# A minibinder against a DUF177 protein, mutant by mutant

Our target is a DUF177 domain-containing protein from an Acidimicrobiia bacterium. Its site combines two helices, rich in leucines and acidic residues, with nearby loops and short stretches of strand.

Here is the target: MRSSNPFVIGVNGLLGRTGVTRSVTVIGPMEVDLARVEGCGPVTADLIIEATVGGLLVRGEARADLILKCNRCLRAVDFRSASPVSQVYGDRPDDQIGGIDDEGNIDLSLVIHDELCLSVPLLTLCSEFCRGICPMCGVDLNEGTCPGHAETTESPFAALEAWLGASLDLAESTEIGSSSS

And here is our starting binder, 72 residues with two helices: QEFDFFDFRFKREYKRYRLRVQKKFNKFLKKFRPGLRDDEFRIFVQRAYQVFRKRMIRFRRRMRRRRRRRRR

Here is the predicted structure of the unmutated complex.
């Protein structure tokens, strides 16, 4: 009997049987919640699940075809993601990846989603010759022309960029709890 | 990818940081999107990707400096 979530699998047959392995392939839709990702095809994960003394070790690879935004001109760029998966599930649930529930199930979607997000390069360009966008009117310089603007050295959104930077810096401080005050 | 696969602890710390920062980044963009025209948002978001990327690079450099000091 299959779950309606293809990334949830039953592992009761493995628990406590140290060294026993099971190969599994999971395929399903997934929303990748990342600003530069505008599309995600079906996710496939080929995994080996091994029983350990304290729980399970899940290893394998997750793959998906993504549509990213070019960092300079914002055009769609195809990106084939392939990410290694290596995750320990034990007696203590990890609050970011979950754990083995009371019914003997694990939800692999959490770790797979995180690995797909981490696979996205920080910089992706549509072409090494990308001309970007006009900084004054936003037109895509690869496809259009800009009638020209008075040249300026100031970003029109400098304050908003500074607020963004400050917001992201707060996320860093909460990661190091002992030094936050 | 851009990450040293030899150091498991460094990799895990980087992953946690990146995932947390990208959640904040997503929320910020959603918060400010309605107050901007499409052309304004295109200009801002392109710059915002640079702000995010600079934070990731800065964190990775700091992590590498800490790893080198610890190995001595």
């Amino acid at each position: 009997m299959r779950s309606s979530n293809p990334f949830v699998i039953g592992v009761n047959g493995l628990l406590g049987r140290t060294g026993v392995t099971r190969s599994v392939t999971v395929i399903g839709p997934m929303e990748v919640d990342l600003a530069r990702v505008e599309g995600c095809g079906p996710v496939t994960a080929d995994l080996i699940i091994e029983a350990t003394v304290g729980g399970l070790l899940v290893r394998g690879e997750a793959r998906a075809d993504l549509i990213l935004k070019c960092n300079r001109c914002l055009r769609a760029v195809d990106f084939r993601s392939a990410s290694p998966v290596s995750q320990v599930y034990g007696d203590r649930p990890d609050d970011q990846i979950g754990g083995i529930d009371d019914e003997g199930n694990i939800d692999l979607s959490l770790v797979i989603h995180d690995e797909l997000c981490l696979s996205v390069p920080l910089l992706t360009l549509c072409s090494e010759f990308c001309r970007g966008i006009c900084p004054m009117c936003g037109v895509d310089l690869n496809e259009g022309t800009c009638p020209g603007h008075a040249e300026t050295t100031e970003s029109p959104f400098a304050a908003l960029e500074a607020w963004l930077g400050a917001s992201l810096d707060l996320a860093e401080s909460t990661e190091i709890g002992s030094s936050s005050s | 990818q851009e990450f040293d696969f030899f150091d498991f602890r460094f990799k895990r710390e980087y992953k946690r940081y990146r995932l947390r920062v990208q959640k904040k980044f997503n929320k910020f963009l959603k918060k400010f999107r309605p107050g901007l025209r499409d052309d304004e948002f295109r200009i801002f978001v392109q710059r915002a990707y640079q702000v995010f990327r600079k934070r990731m690079i800065r964190f990775r450099r700091r992590m590498r400096r800490r790893r080198r000091r610890r190995r001595r």

Every structure and outcome we will see is computed, and none comes from an experiment. Each mutant is made from the best design so far, which we call the template. Mutations are always in the binder.

## 1. R53K

We begin in helix 2, where R53 lies against the target's L122 and L123. Lysine here is predicted to be harmful, so we keep arginine. K53 still reaches L122 but loses L123, perhaps because it lacks arginine's length and broad, flat tip.

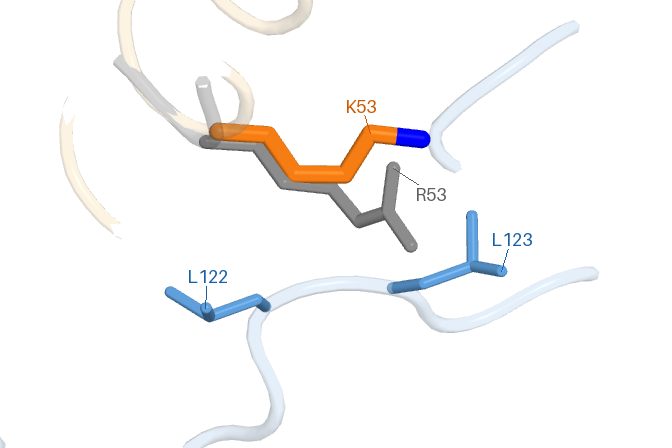
R53K beside target L122 and L123, with the old side chain gray, the new one orange and target residues blue. These views use one predicted model apiece and draw its polar contacts as dashes; the text goes by what most predictions agree on, which may be fewer bonds.

## 2. R18K

Now take the same swap in helix 1, where R18 touches target L118 and hydrogen-bonds to the backbone of V120. It is predicted to stabilize the complex, and this mutant becomes the template.

K18 keeps both contacts and adds a hydrogen bond to L118's backbone. Nearby, binder Q22 gains one to the backbone of target C117. Lysine's compact ammonium group probably fits better among these carbonyls.

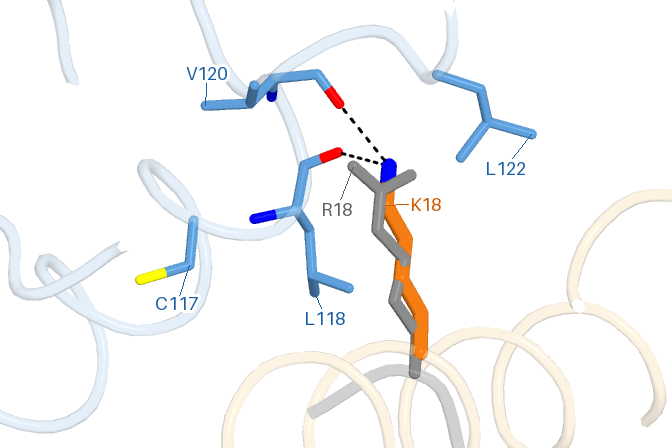
R18K with target C117, L118, V120 and L122.

## 3. Y17R+L19M+K30R+F52L

Binder Y17 rests on target A171 and E172, and L19 on D114 and L118. K30 pairs with the target's D33, while F52 grazes its L122 and L168. Together the mutations are predicted to be damaging, and we drop them.

R17 makes only glancing contact, R30 loses the salt bridge, and M19 shifts to target C117, which binder Q22 releases. These losses may outweigh gains such as L52 settling against target L168.

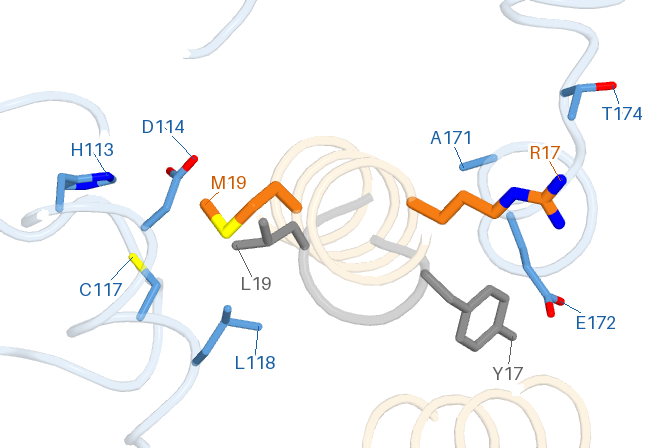
L19M+Y17R near target D114, C117, L118, A171 and E172.

## 4. F10A+K15R+Y17F+R66Q

F10 and R66 have no lasting partners. K15 forms a salt bridge with target E115 and touches L118, and Y17 meets target A171 and E172. The combination is predicted to be advantageous, so all four enter the template.

R15 keeps lysine's partners, while F17 adds target E175. Removing the hydroxyl may let the ring sit closer, but we cannot credit any one mutation.

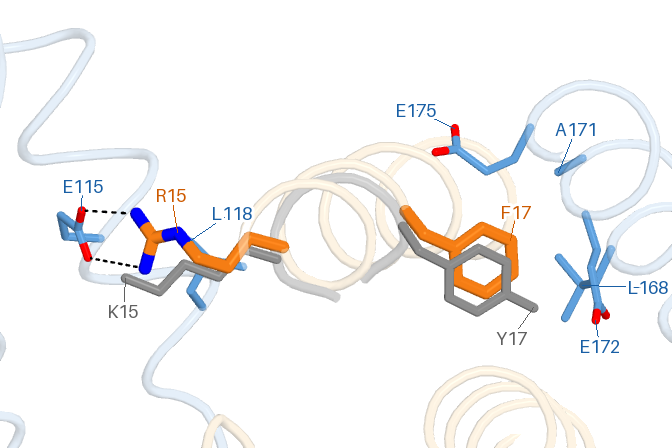
Y17F+K15R with target E115, L118, A171, E172 and E175.

## 5. E2D+R16P+K18Y+R53L

E2 touches target L122, R16 has no regular partner, K18 holds the target backbone, and R53 covers target L122 and L123. This set is predicted to destabilize the complex severely, and the template stands.

L53 retains both leucines, but D2 loses contact and Y18 gives up the backbone hydrogen bonds. Proline probably also distorts helix 1, so there is more than one suspect.

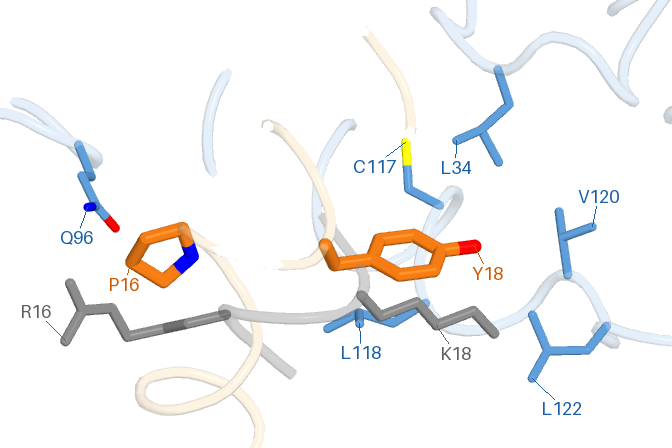
K18Y+R16P near target Q96, C117, L118, V120 and L122.

## 6. R15H+F32H+F44Q+F52Y

R15 pairs with target E115. Among the binder's phenylalanines, F32 meets target L160 and W163, F44 meets F157, L160 and E161, and F52 skims L122 and L168. The mutant is predicted to be very damaging, and we discard it.

No reliable bound arrangement emerges, so we have no new contacts to read. Plausibly, polar side chains at 32 and 44 suit that hydrophobic patch poorly.

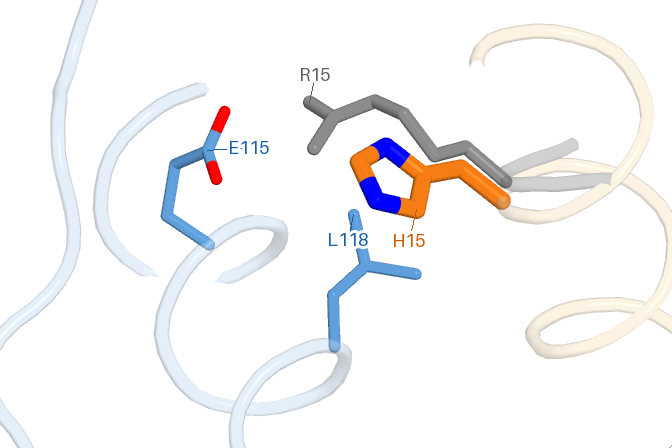
R15H laid onto the template's pose, beside target E115 and L118.

## 7. D39N

Early in helix 2, D39 just brushes target C137. Removing its charge is predicted to be harmless, though with no gain we keep the template. N39 brushes C137 and G138, apparently too peripheral to matter much.

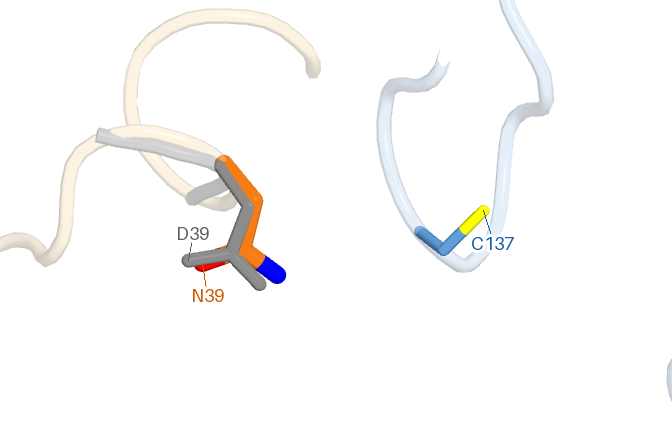
D39N next to target C137.

## 8. Q46T

Q46 hydrogen-bonds to the backbone of target R72 and leans on R72 and I133. Threonine is predicted to be tolerated, but is not carried forward. The shorter side chain loses R72, keeps I133 and picks up L74, so new packing may offset the missing bond.

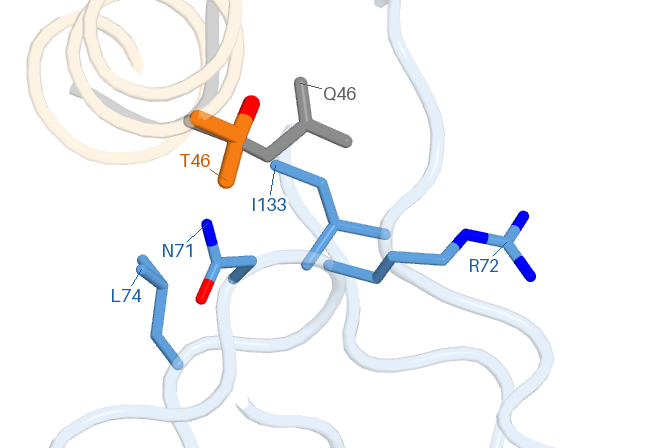
Q46T among target N71, R72, L74 and I133.

## 9. R58Q

R58 forms salt bridges with target D169 and E172. What happens with an uncharged side chain? The change is predicted to be neutral, leaving the template as it is. Q58 has no persistent partner, which suggests those bridges contribute little, as is common when water competes for the charges.

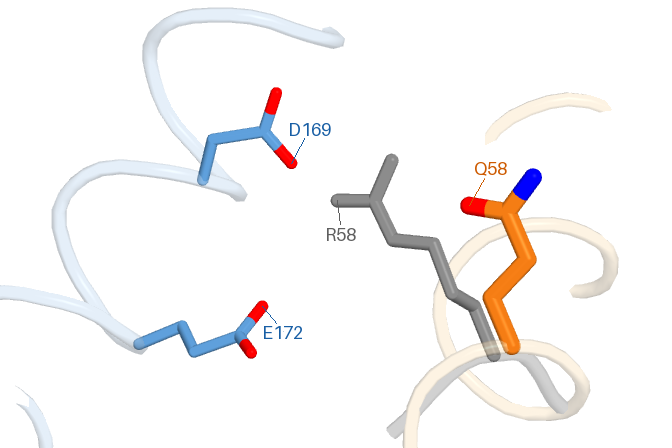
R58Q opposite target D169 and E172.

## 10. Q22L+F28Q+A48V+V51L

Q22 contacts target L34 and the C117 backbone, and F28 sits against target L160, W163 and L164. Binder V51 also touches L164, as A48 does faintly. These mutations are predicted to be harmful, and none is kept.

L22 cannot make the side-chain hydrogen bond, and Q28 loses L160. V48 and L51 find target L164 and L168 respectively, but that seems insufficient compensation.

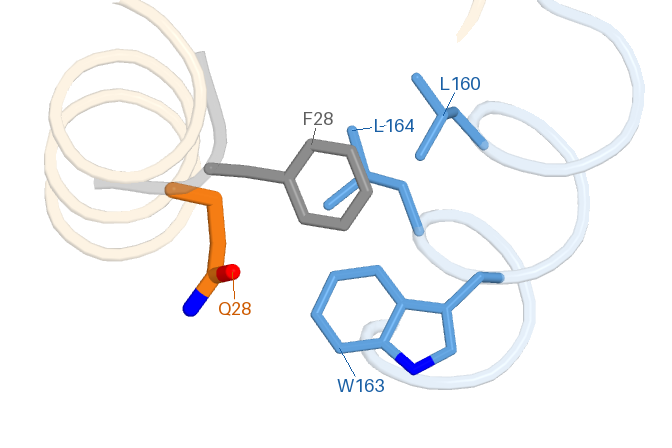
F28Q against target L160, W163 and L164.

## 11. R62L

Farther along helix 2, R62 pairs with target E172 and touches I176. Leucine is predicted to be tolerated, with no advantage, so arginine stays. L62 makes no lasting contact, but binder M63 now reaches I176, possibly making up the difference.

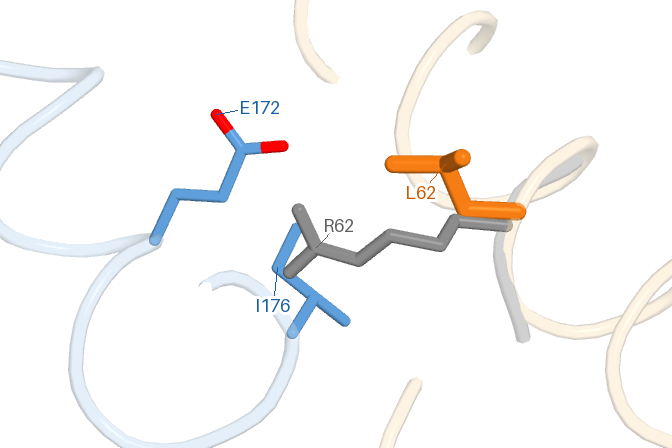
R62L near target E172 and I176.

## 12. K18W+L19S+R47N+R58H

K18 bonds to the target backbone, and L19 lies on target D114 and L118. R47 pairs with the target's E161, and R58 with its D169 and E172. The prediction is a strongly destabilized complex, so we keep the template.

The binder cannot be placed with confidence. Since position 58 accepts glutamine, I suspect the other mutations more, including bulky tryptophan where lysine fitted.

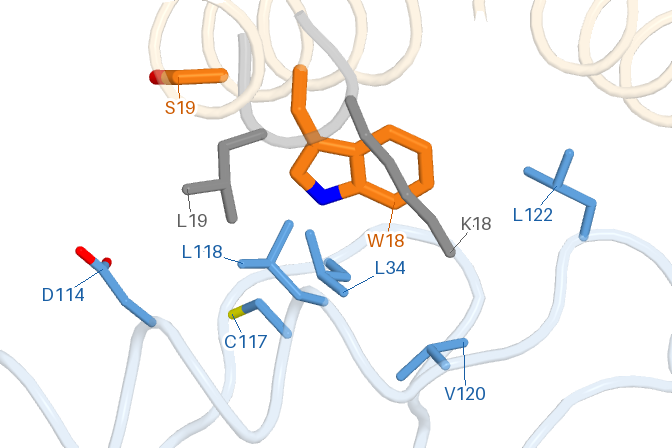
K18W+L19S with target D114, C117, L118 and V120.

## 13. Y49F

Y49 spreads across target R36, K69, N71 and L74. Losing its hydroxyl is predicted to be harmless, and the template is unchanged. F49 trades N71 for A35 and keeps the rest, so the ring likely does most of the work.

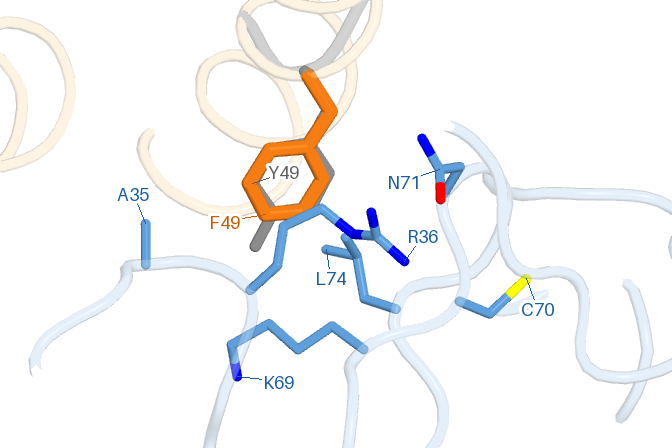
Y49F among target A35, R36, K69, N71 and L74.

## 14. E2K+R9A+E13K+F17D

E2 meets target L122, R9 has no steady partner, E13 grazes target E175, and F17 covers target A171, E172 and E175. This group is predicted to be damaging, and we leave it behind.

None of the new residues holds on to the target, and binder K18 loses its backbone hydrogen bonds. Aspartate at 17 may be repelled by the glutamates where the ring used to rest.

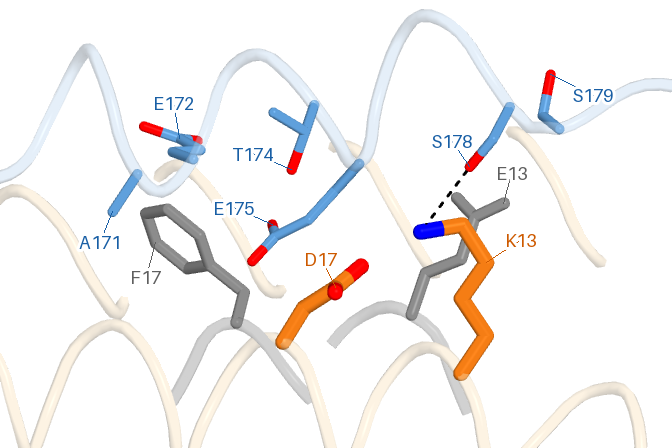
F17D+E13K near target A171, E172 and E175.

## 15. K18P+K24Q+D39E+F59Y

K18 bonds to the backbone of target L118 and V120. K24 touches the target's A171, D39 skims its C137, and F59 lies along its E172 and E175. The set is predicted to be highly harmful, and is not adopted.

There is no trustworthy bound structure to inspect. Proline is a likely cause, since it removes lysine's bonds and tends to break helices, but it is not tested alone.

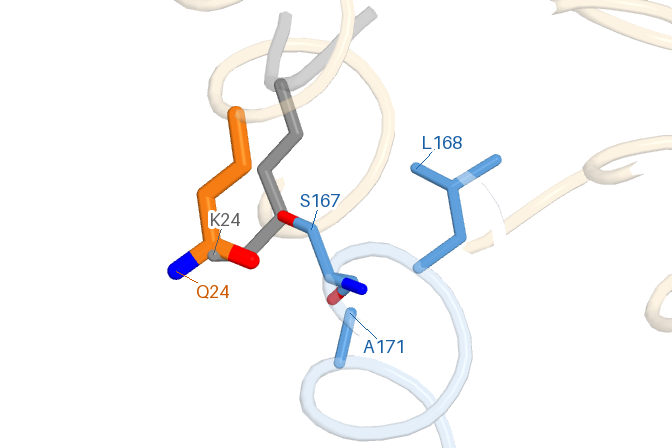
K24Q laid onto the template's pose, beside target S167, L168 and A171.

## What this target wants

Our best design carries F10A+K15R+Y17F+R18K+R66Q. It is predicted to bind better than the start, with a confidently modelled interface.

Its sequence is: QEFDFFDFRAKREYRRFKLRVQKKFNKFLKKFRPGLRDDEFRIFVQRAYQVFRKRMIRFRRRMRRQRRRRRR

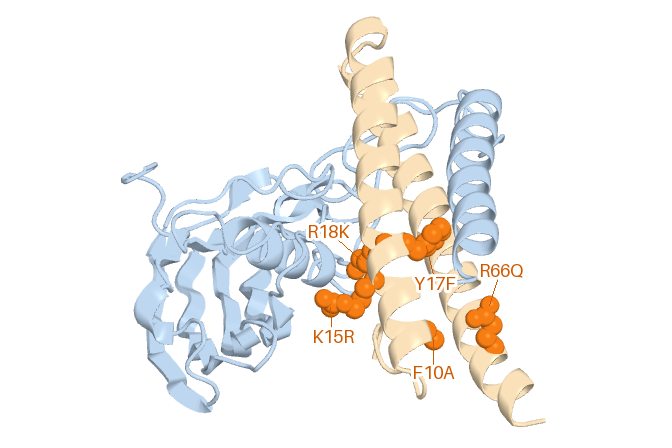
The final complex, with the target pale blue, the binder pale orange and side chains changed from the start as orange spheres.

So what do the predictions favor? The clearest answer is lysine at binder position 18, bonding to the backbone of target L118 and V120. Arginine is also preferred over lysine at 53, against target L122 and L123.

Combined mutations give softer evidence. They favor phenylalanine at 17, a positive charge at 15 facing target E115, and a hydrogen-bonding glutamine at 22. They also favor hydrophobic rings at 28, 32 and 44, around target F157, L160, W163 and L164.

Positions 39, 46, 49, 58 and 62 each tolerate the single mutation tried, even where a salt bridge disappears. The predictions argue against proline within helix 1, an aromatic residue at 18, an acid at 17, and polar replacements for the rings on the hydrophobic patch.